Interviewer: The target is a RinA family phage transcriptional regulator from Eubacteriales.

Target sequence: MKENQEKALSLKAKDEILQAVFKEYQYAKETLEKIHDENYFPKVHFDYIIHEQTSSYQFYEHRLLHRLDQMQNSQKLIRFVDEVLARLPPKEREILTREYIDHAQTDWWKDSYARSSYYRTKNRALDHMLEYLMLS

Starting minibinder: MSKIEKLIKEIEDDDKVFMRFLKRMVKRLEKVIKKFSDDDDSEDNEEWIRRFLRKFYKAFKKFEREEAEEIKKKK

A model of the two together, with the target as the first chain:
């Protein structure tokens, strides 16, 4: 059985998966910032809907409910990822935050870590993050 | 490819509230699968990613339920 246990992913594959997760996390933050800045006033849409009869009102109601669901799902994703990050040891959380959220320079860690310690901690951080994202 | 699309369908059918971020994340991970498709390990990587998506979905839904229960207790 040449692939008998859960085969460990390469560091490159773990990186790609977490990039996808954190890109959705950042997109959710950007979405909420835009909603907060631009379209916070559902009452303006409600006044417009009152002037139209049945089918247009139902169409606007569905669009408003869909937008609210998108906002709530963005908030939930942010809280979920934040809670998973909070479970990590501080050094692991720092590495993930710097590299996937803040997009720090490639060598940001050299003032604080020896190379072997950095890569060991980073590998643990990727493993723990992926594991905690899968805990039900 | 059809395996990932089947998983997407199962998630969409199971979730009455549409989660667009999950659909986008699946599309991003399809690109990851294609990036590694020429490797001898390509089937293992796809299976791992599919398992990740299923477990991630379940973990997120559990988190969602736990938050809803906390809100009820505060009332």
């Amino acid at each position: 059985m040449k692939e008998n246990q859960e085969k460990a992913l390469s560091l490159k594959a773990k990186d790609e998966i977490l990039q996808a997760v954190f890109k959705e996390y950042q997109y959710a933050k950007e979405t909420l910032e835009k909603i907060h800045d631009e379209n916070y006033f559902p009452k303006v849409h409600f006044d417009y809907i009152i002037h139209e009869q049945t089918s247009s009102y139902q169409f606007y109601e569905h669009r408003l409910l869909h937008r609210l669901d998108q906002m709530q799902n963005s908030q939930k994703l942010i809280r979920f990822v934040d809670e998973v990050l909070a479970r990590l040891p501080p050094k692991e959380r720092e590495i993930l935050t710097r590299e996937y959220i803040d997009h720090a320079q490639t060598d940001w860690w050299k003032d604080s870590y020896a190379r072997s310690s950095y890569y060991r901690t980073k590998n643990r951080a990727l493993d723990h993050m992926l594991e905690y994202l899968m805990l039900s | 490819m059809s395996k990932i699309e089947k998983l997407i369908k199962e998630i969409e059918d199971d979730d009455k509230v549409f989660m667009r971020f999950l659909k986008r994340m699946v599309k991003r991970l399809e690109k990851v699968i294609k990036k590694f498709s020429d490797d001898d390990d390509s089937e293992d990587n796809e299976e791992w990613i599919r398992r990740f998506l299923r477990k991630f979905y379940k973990a997120f839904k559990k988190f969602e339920r736990e938050e809803a229960e906390e809100i009820k207790k505060k009332k």

Designer: Every structure and outcome we discuss is a computed prediction rather than a measurement.

Interviewer: The first mutant combines W48F and F56V. Binder W48 rests against target L9, I17, L130 and M134, and binder F56 against target F80 and L133. True or false: the pair weakens predicted binding.

Designer: True, it is predicted to be far weaker, so the starting design remains the incumbent, our best so far. The mutant cannot be placed reliably on the target. Shrinking both aromatic side chains probably removes hydrophobic packing, but their effects cannot be separated here.

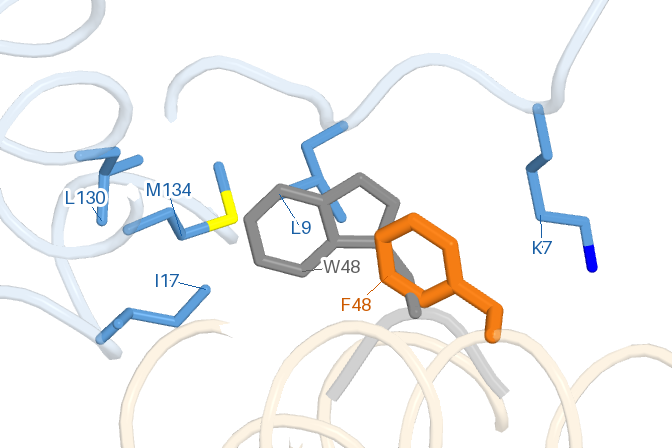
W48F beside target L9, I17, L130 and M134, with the old side chain gray, the new one orange and target residues blue. Throughout, dashed lines are the polar contacts of just the one model drawn; the description keeps to bonds found in a majority of the models.

Interviewer: Binder F21 touches target E24 and L77, while binder F63 touches target R79, F80 and E83. With F21H and F63E, would you call the binder stronger or weaker?

Designer: Much weaker, by prediction. H21 hydrogen-bonds to target E24 and S74, and E63 forms a salt bridge with target R79 but leaves F80. Binder F52 and F56 also lose some hydrophobic contacts. The new polar interactions apparently fail to repay the lost packing.

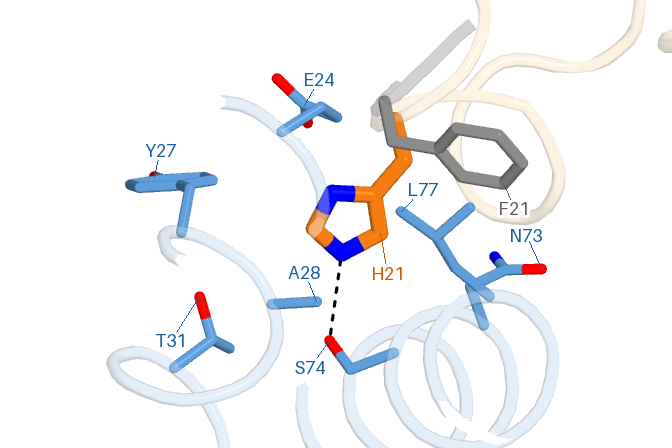
F21H among target E24, Y27, N73, S74 and L77.

Interviewer: Binder F52, on helix 3, sits among target I17, V21, L130, L133 and M134. Should I expect F52Y to boost binding?

Designer: No, expect a steep decline. Of those partners, tyrosine keeps only M134, and binder I49 loses target I17. The added hydroxyl probably suits this hydrophobic patch poorly, since it needs room and is costly to bury away from water.

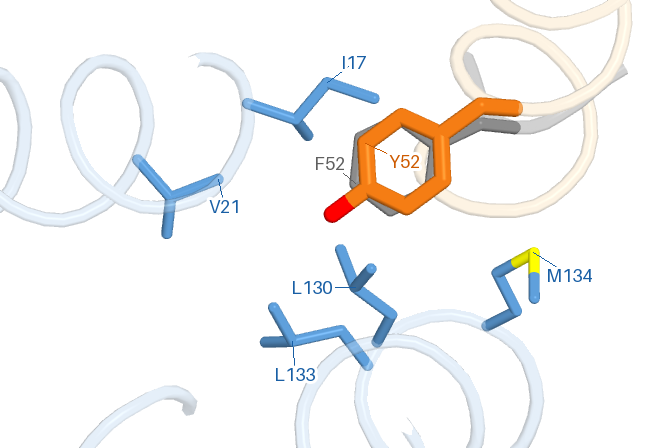
F52Y with target I17, V21, L130, L133 and M134.

Interviewer: Binder V32 lies against target E16, and binder F63 against target R79, F80 and E83. Would V32H with F63L make the binder better?

Designer: Probably not; it looks far worse. No dependable bound arrangement emerges, so there are no new contacts to interpret. Either the polar histidine or the loss of the phenyl ring could be responsible.

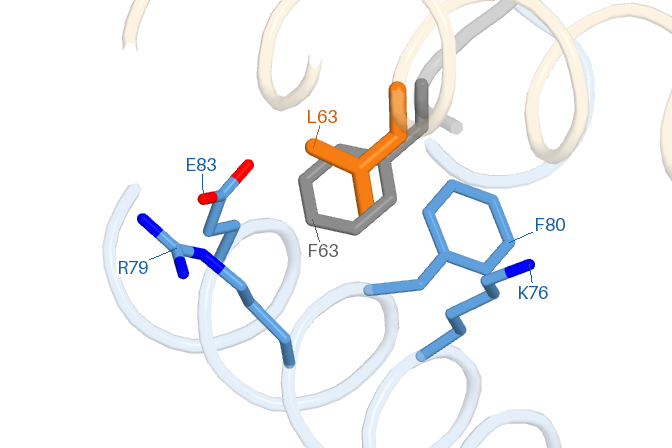
F63L near target K76, R79, F80 and E83.

Interviewer: On helix 2, binder L29 contacts target I17 and A20. Would L29A help or hurt the interaction?

Designer: Help, the prediction says, and this mutant becomes the incumbent. Alanine only grazes target I17, but binder V32 now reaches that residue, and binder R20 gains a hydrogen bond to target H66. A smaller side chain may let the helix settle more comfortably against the target.

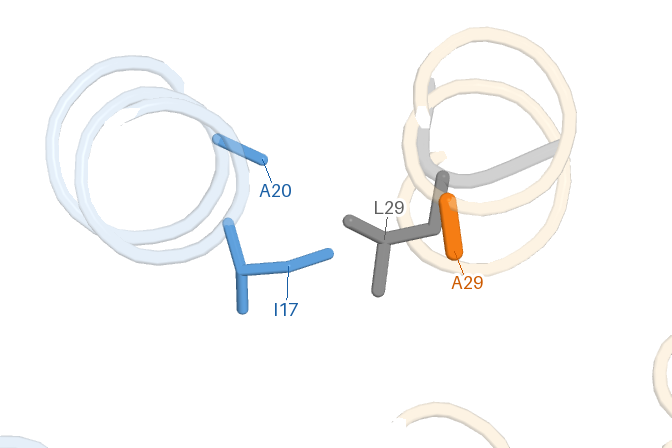
L29A facing target I17 and A20.

Interviewer: Binder D13 sits in a loop without lasting target contact. Can you tell me how binding shifts, if at all, with D13K added?

Designer: It shifts downward in the prediction. Lysine finds no steady partner either, and the bond from binder R20 to target H66 disappears. The charge reversal may act indirectly; contacts at the position itself don't explain it.

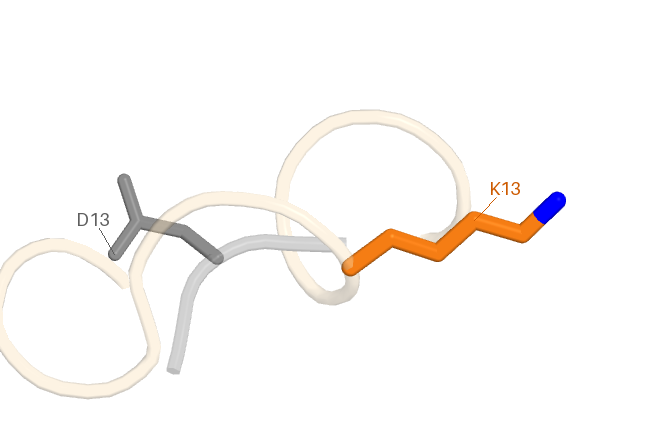
D13K, with no target residue close enough to be drawn.

Interviewer: In the incumbent, binder W48 touches target L9 and L130. True or false: W48F alone weakens predicted binding.

Designer: True, it is modelled as weaker. Phenylalanine meets target I17 instead, while binder R20, V32 and A59 lose target H66, I17 and F80, respectively. The larger tryptophan ring seems to help seat the whole binder.

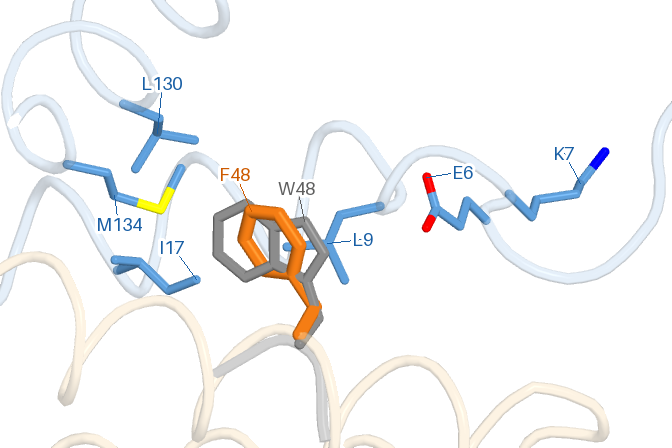
W48F near target L9, I17, L130 and M134.

Interviewer: Binder V32 contacts target E16 and I17, and binder I49 also meets that isoleucine. If V32M and I49V were made, would the result be stronger or weaker?

Designer: Far weaker, as computed. Methionine keeps the same partners, but V49 has no stable contact, and binder F36 loses target A13. Shortening residue 49 may leave a gap, though the methionine could also contribute.

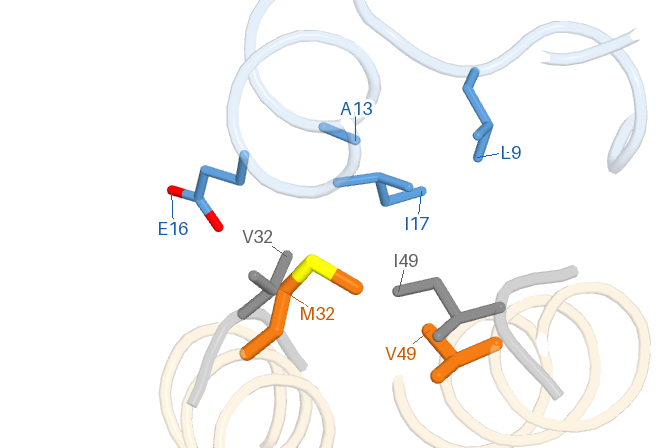
V32M and I49V around target L9, A13, E16 and I17.

Interviewer: Binder V17 touches target D69 and N73, and binder F52 occupies its hydrophobic patch. Should I expect V17W with F52Y to boost binding?

Designer: No, expect a large drop. W17 lies against target N73 and L77. Y52 hydrogen-bonds to the backbone of target L130 but loses V21 and L133. Given its earlier result alone, I suspect the tyrosine; this pair says little about tryptophan.

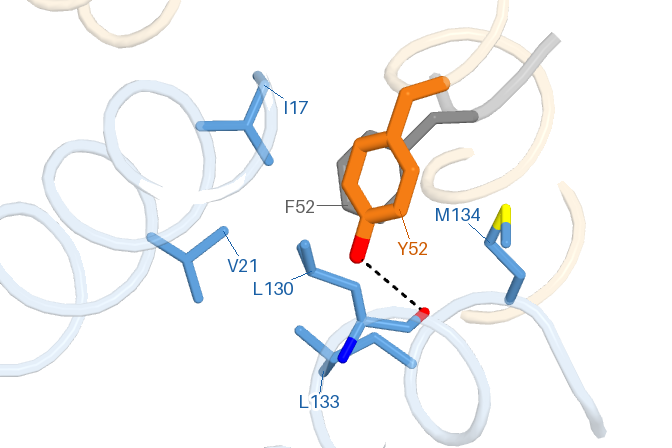
F52Y amid target I17, V21, L130, L133 and M134.

Interviewer: Binder N45, on helix 3, leans on target L9. Would N45D make the binder better?

Designer: Probably not; it looks much worse. Aspartate just brushes target L9 and S10, and binder F52 loses target V21. The size hardly changes, so the likely problem is a negative charge beside a hydrophobic side chain.

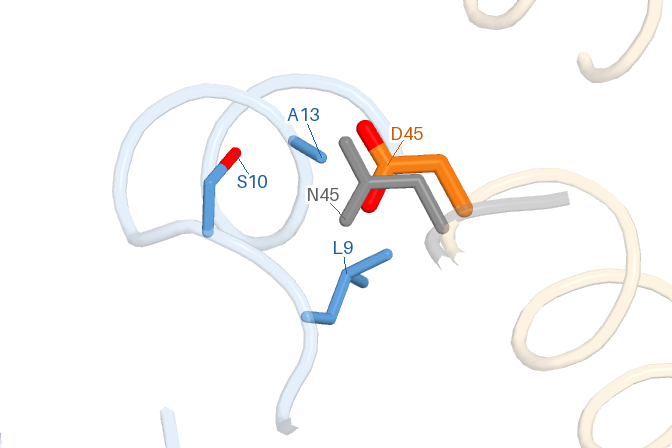
N45D beside target L9, S10 and A13.

Interviewer: Binder A59 nestles against target F80 and M134. Would A59K help or hurt?

Designer: Hurt, and badly, according to the prediction. Lysine touches target F80, L133 and L135 and hydrogen-bonds to the L135 backbone, but it also approaches target R87. Repulsion between the positive charges, or extra bulk in a nonpolar spot, may outweigh the added contacts.

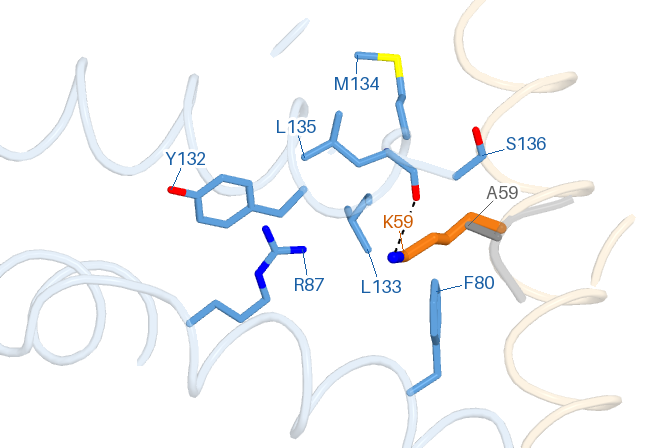
A59K with target F80, R87, L133, M134 and L135.

Interviewer: Back to binder V17, against target D69 and N73. How does binding shift, if at all, with V17I?

Designer: Predicted binding shifts downward. Although larger, isoleucine only skims those same residues. Its shape may fit this surface less well, so added hydrophobic bulk does not guarantee closer packing.

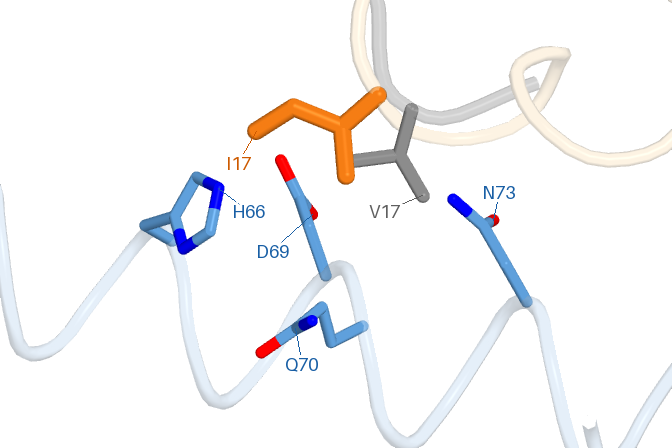
V17I near target H66, D69, Q70 and N73.

Interviewer: Binder E67 lies against target R79 and forms a salt bridge with it. True or false: E67Q weakens predicted binding.

Designer: True, weaker binding is expected. Glutamine makes only glancing contact with the arginine, and binder A59 loses target F80. This replacement roughly preserves size while removing charge, which suggests the salt bridge matters.

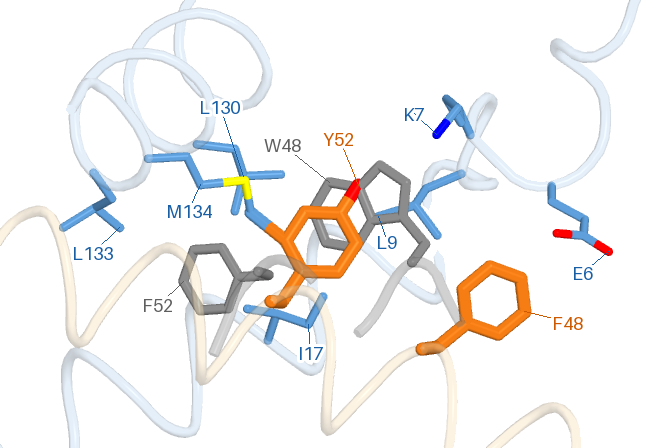
F52Y and W48F beside target L9, I17, L130, L133 and M134.

Interviewer: In order, E67Q belongs after the next replacements we discuss, starting with W48F plus F52Y. Binder W48 touches target L9 and L130, and binder F52 the adjoining hydrophobic patch. Is that pair stronger or weaker?

Designer: Far weaker in the prediction, with no trustworthy placement on the target. Each replacement has already hurt alone, and together they probably disturb neighbouring parts of the same anchor.

Interviewer: And with binder W48 left intact and L29A still present, should I expect a boost from F52Y alone, where the old ring meets target I17, V21, L130, L133 and M134?

Designer: No, expect a sharp decline. Again the bound arrangement is too uncertain to read. Trimming binder residue 29 apparently does nothing to accommodate the hydroxyl.

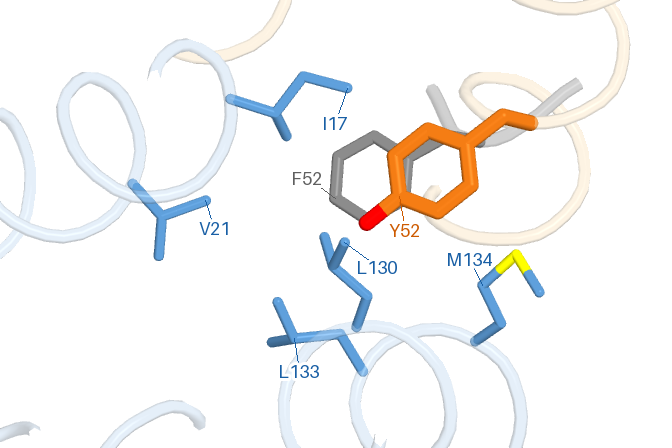
F52Y alongside target I17, V21, L130, L133 and M134.

Interviewer: That brings us to E67Q in its proper place, changing the binder's partner for target R79. Would it make the binder better?

Designer: Probably not; as discussed, it looks worse, and the salt bridge is gone. The incumbent keeps its glutamate and still differs from the start only by L29A.

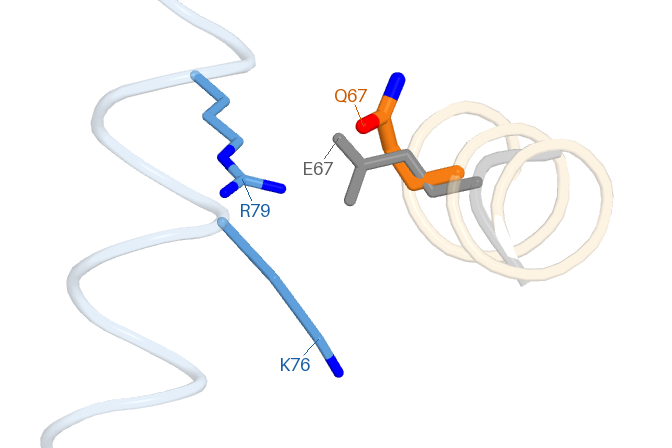
E67Q near target K76 and R79.

Interviewer: Binder A29 makes only faint contact with target I17. Would A29D help or hurt the interaction?

Designer: Hurt, by a wide predicted margin. Aspartate touches target A20 and forms a salt bridge with target K23, but sits near the target's negatively charged E24. Binder V32 and I49 both lose target I17, and binder R20 loses target H66. A charge here probably disrupts the seating that alanine allows.

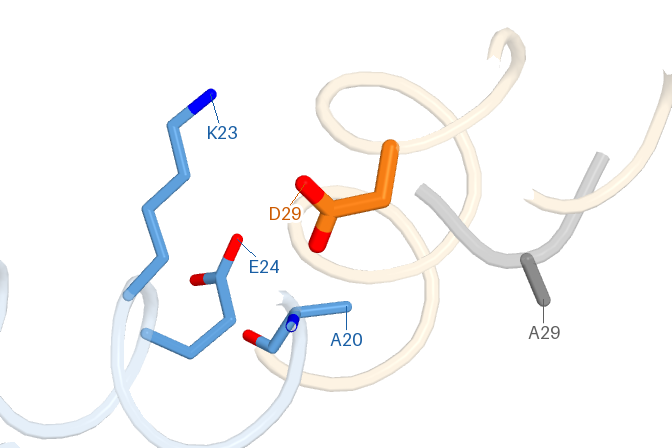
A29D with target A20, K23 and E24, the old binder laid onto the new pose.

Interviewer: Binder V17 meets target D69 and N73, and binder V32 meets target E16 and I17. Can you tell me how binding shifts, if at all, with V17W and V32I?

Designer: It shifts upward in the prediction, making this the incumbent. W17 rests on target N73 and L77, and I32 retains target E16 and I17, although binder R20 loses its bond to target H66. The ring's reach to leucine or a fuller fit by isoleucine could explain the gain, but neither replacement is tested alone.

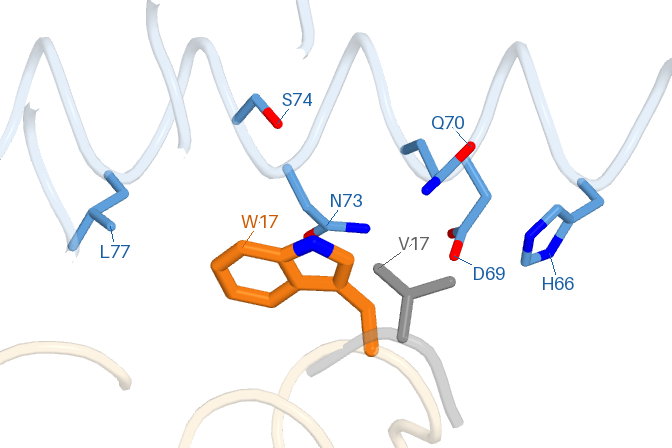
V17W among target H66, D69, N73 and L77.

Interviewer: In this incumbent, binder F52 still contacts target I17, V21, L130, L133 and M134. True or false: F52Y weakens predicted binding here.

Designer: True, it is computed to be far weaker. Tyrosine loses target V21 and L133, while binder W48, I49 and A59 lose target L130, I17 and F80, respectively. The hydroxyl seems to unsettle packing along helix 3.

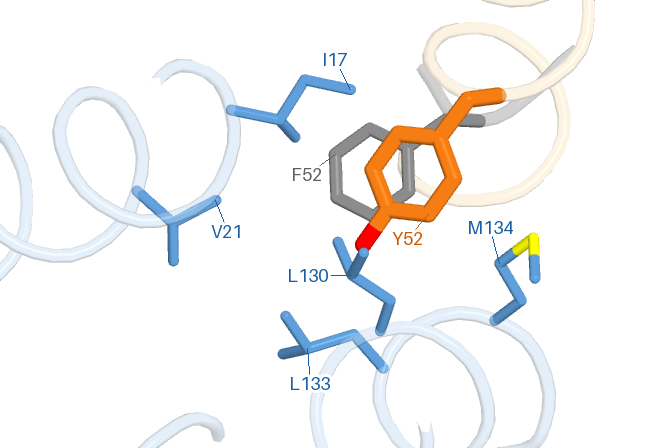
F52Y surrounded by target I17, V21, L130, L133 and M134.

Interviewer: Which design is best overall?

Designer: The one carrying V17W, L29A and V32I. It is predicted to bind far better than the start, with a confidently modelled interface.

Final sequence: MSKIEKLIKEIEDDDKWFMRFLKRMVKRAEKIIKKFSDDDDSEDNEEWIRRFLRKFYKAFKKFEREEAEEIKKKK

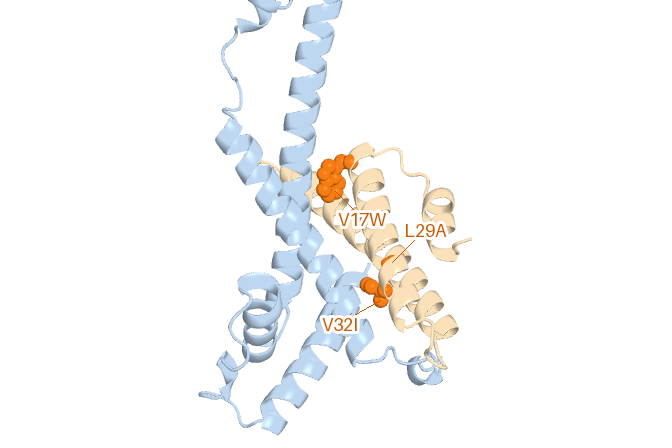
The whole final complex, with the target pale blue, the binder pale orange and side chains that differ from the start as orange spheres.

Interviewer: What does this target want from a binder?

Designer: The predictions favor a hydrophobic face on helix 3. The clearest preference is for binder F52 against target I17, V21, L130, L133 and M134, with tryptophan at 48, neutral asparagine at 45 and a small alanine at 59. Binder E67 supplies a useful negative charge opposite target R79. Keeping binder F21, I49, F56 and F63 also looks sensible, though that evidence comes only from paired replacements.

On helix 2, the predictions favor alanine at 29, and tryptophan at 17 together with isoleucine at 32. They argue against tyrosine at 52 in every background tried, a smaller ring at 48, isoleucine at 17, aspartate at 29 or 45, and lysine at 13 or 59. Above all, they discourage trading hydrophobic packing for a new hydrogen bond or salt bridge.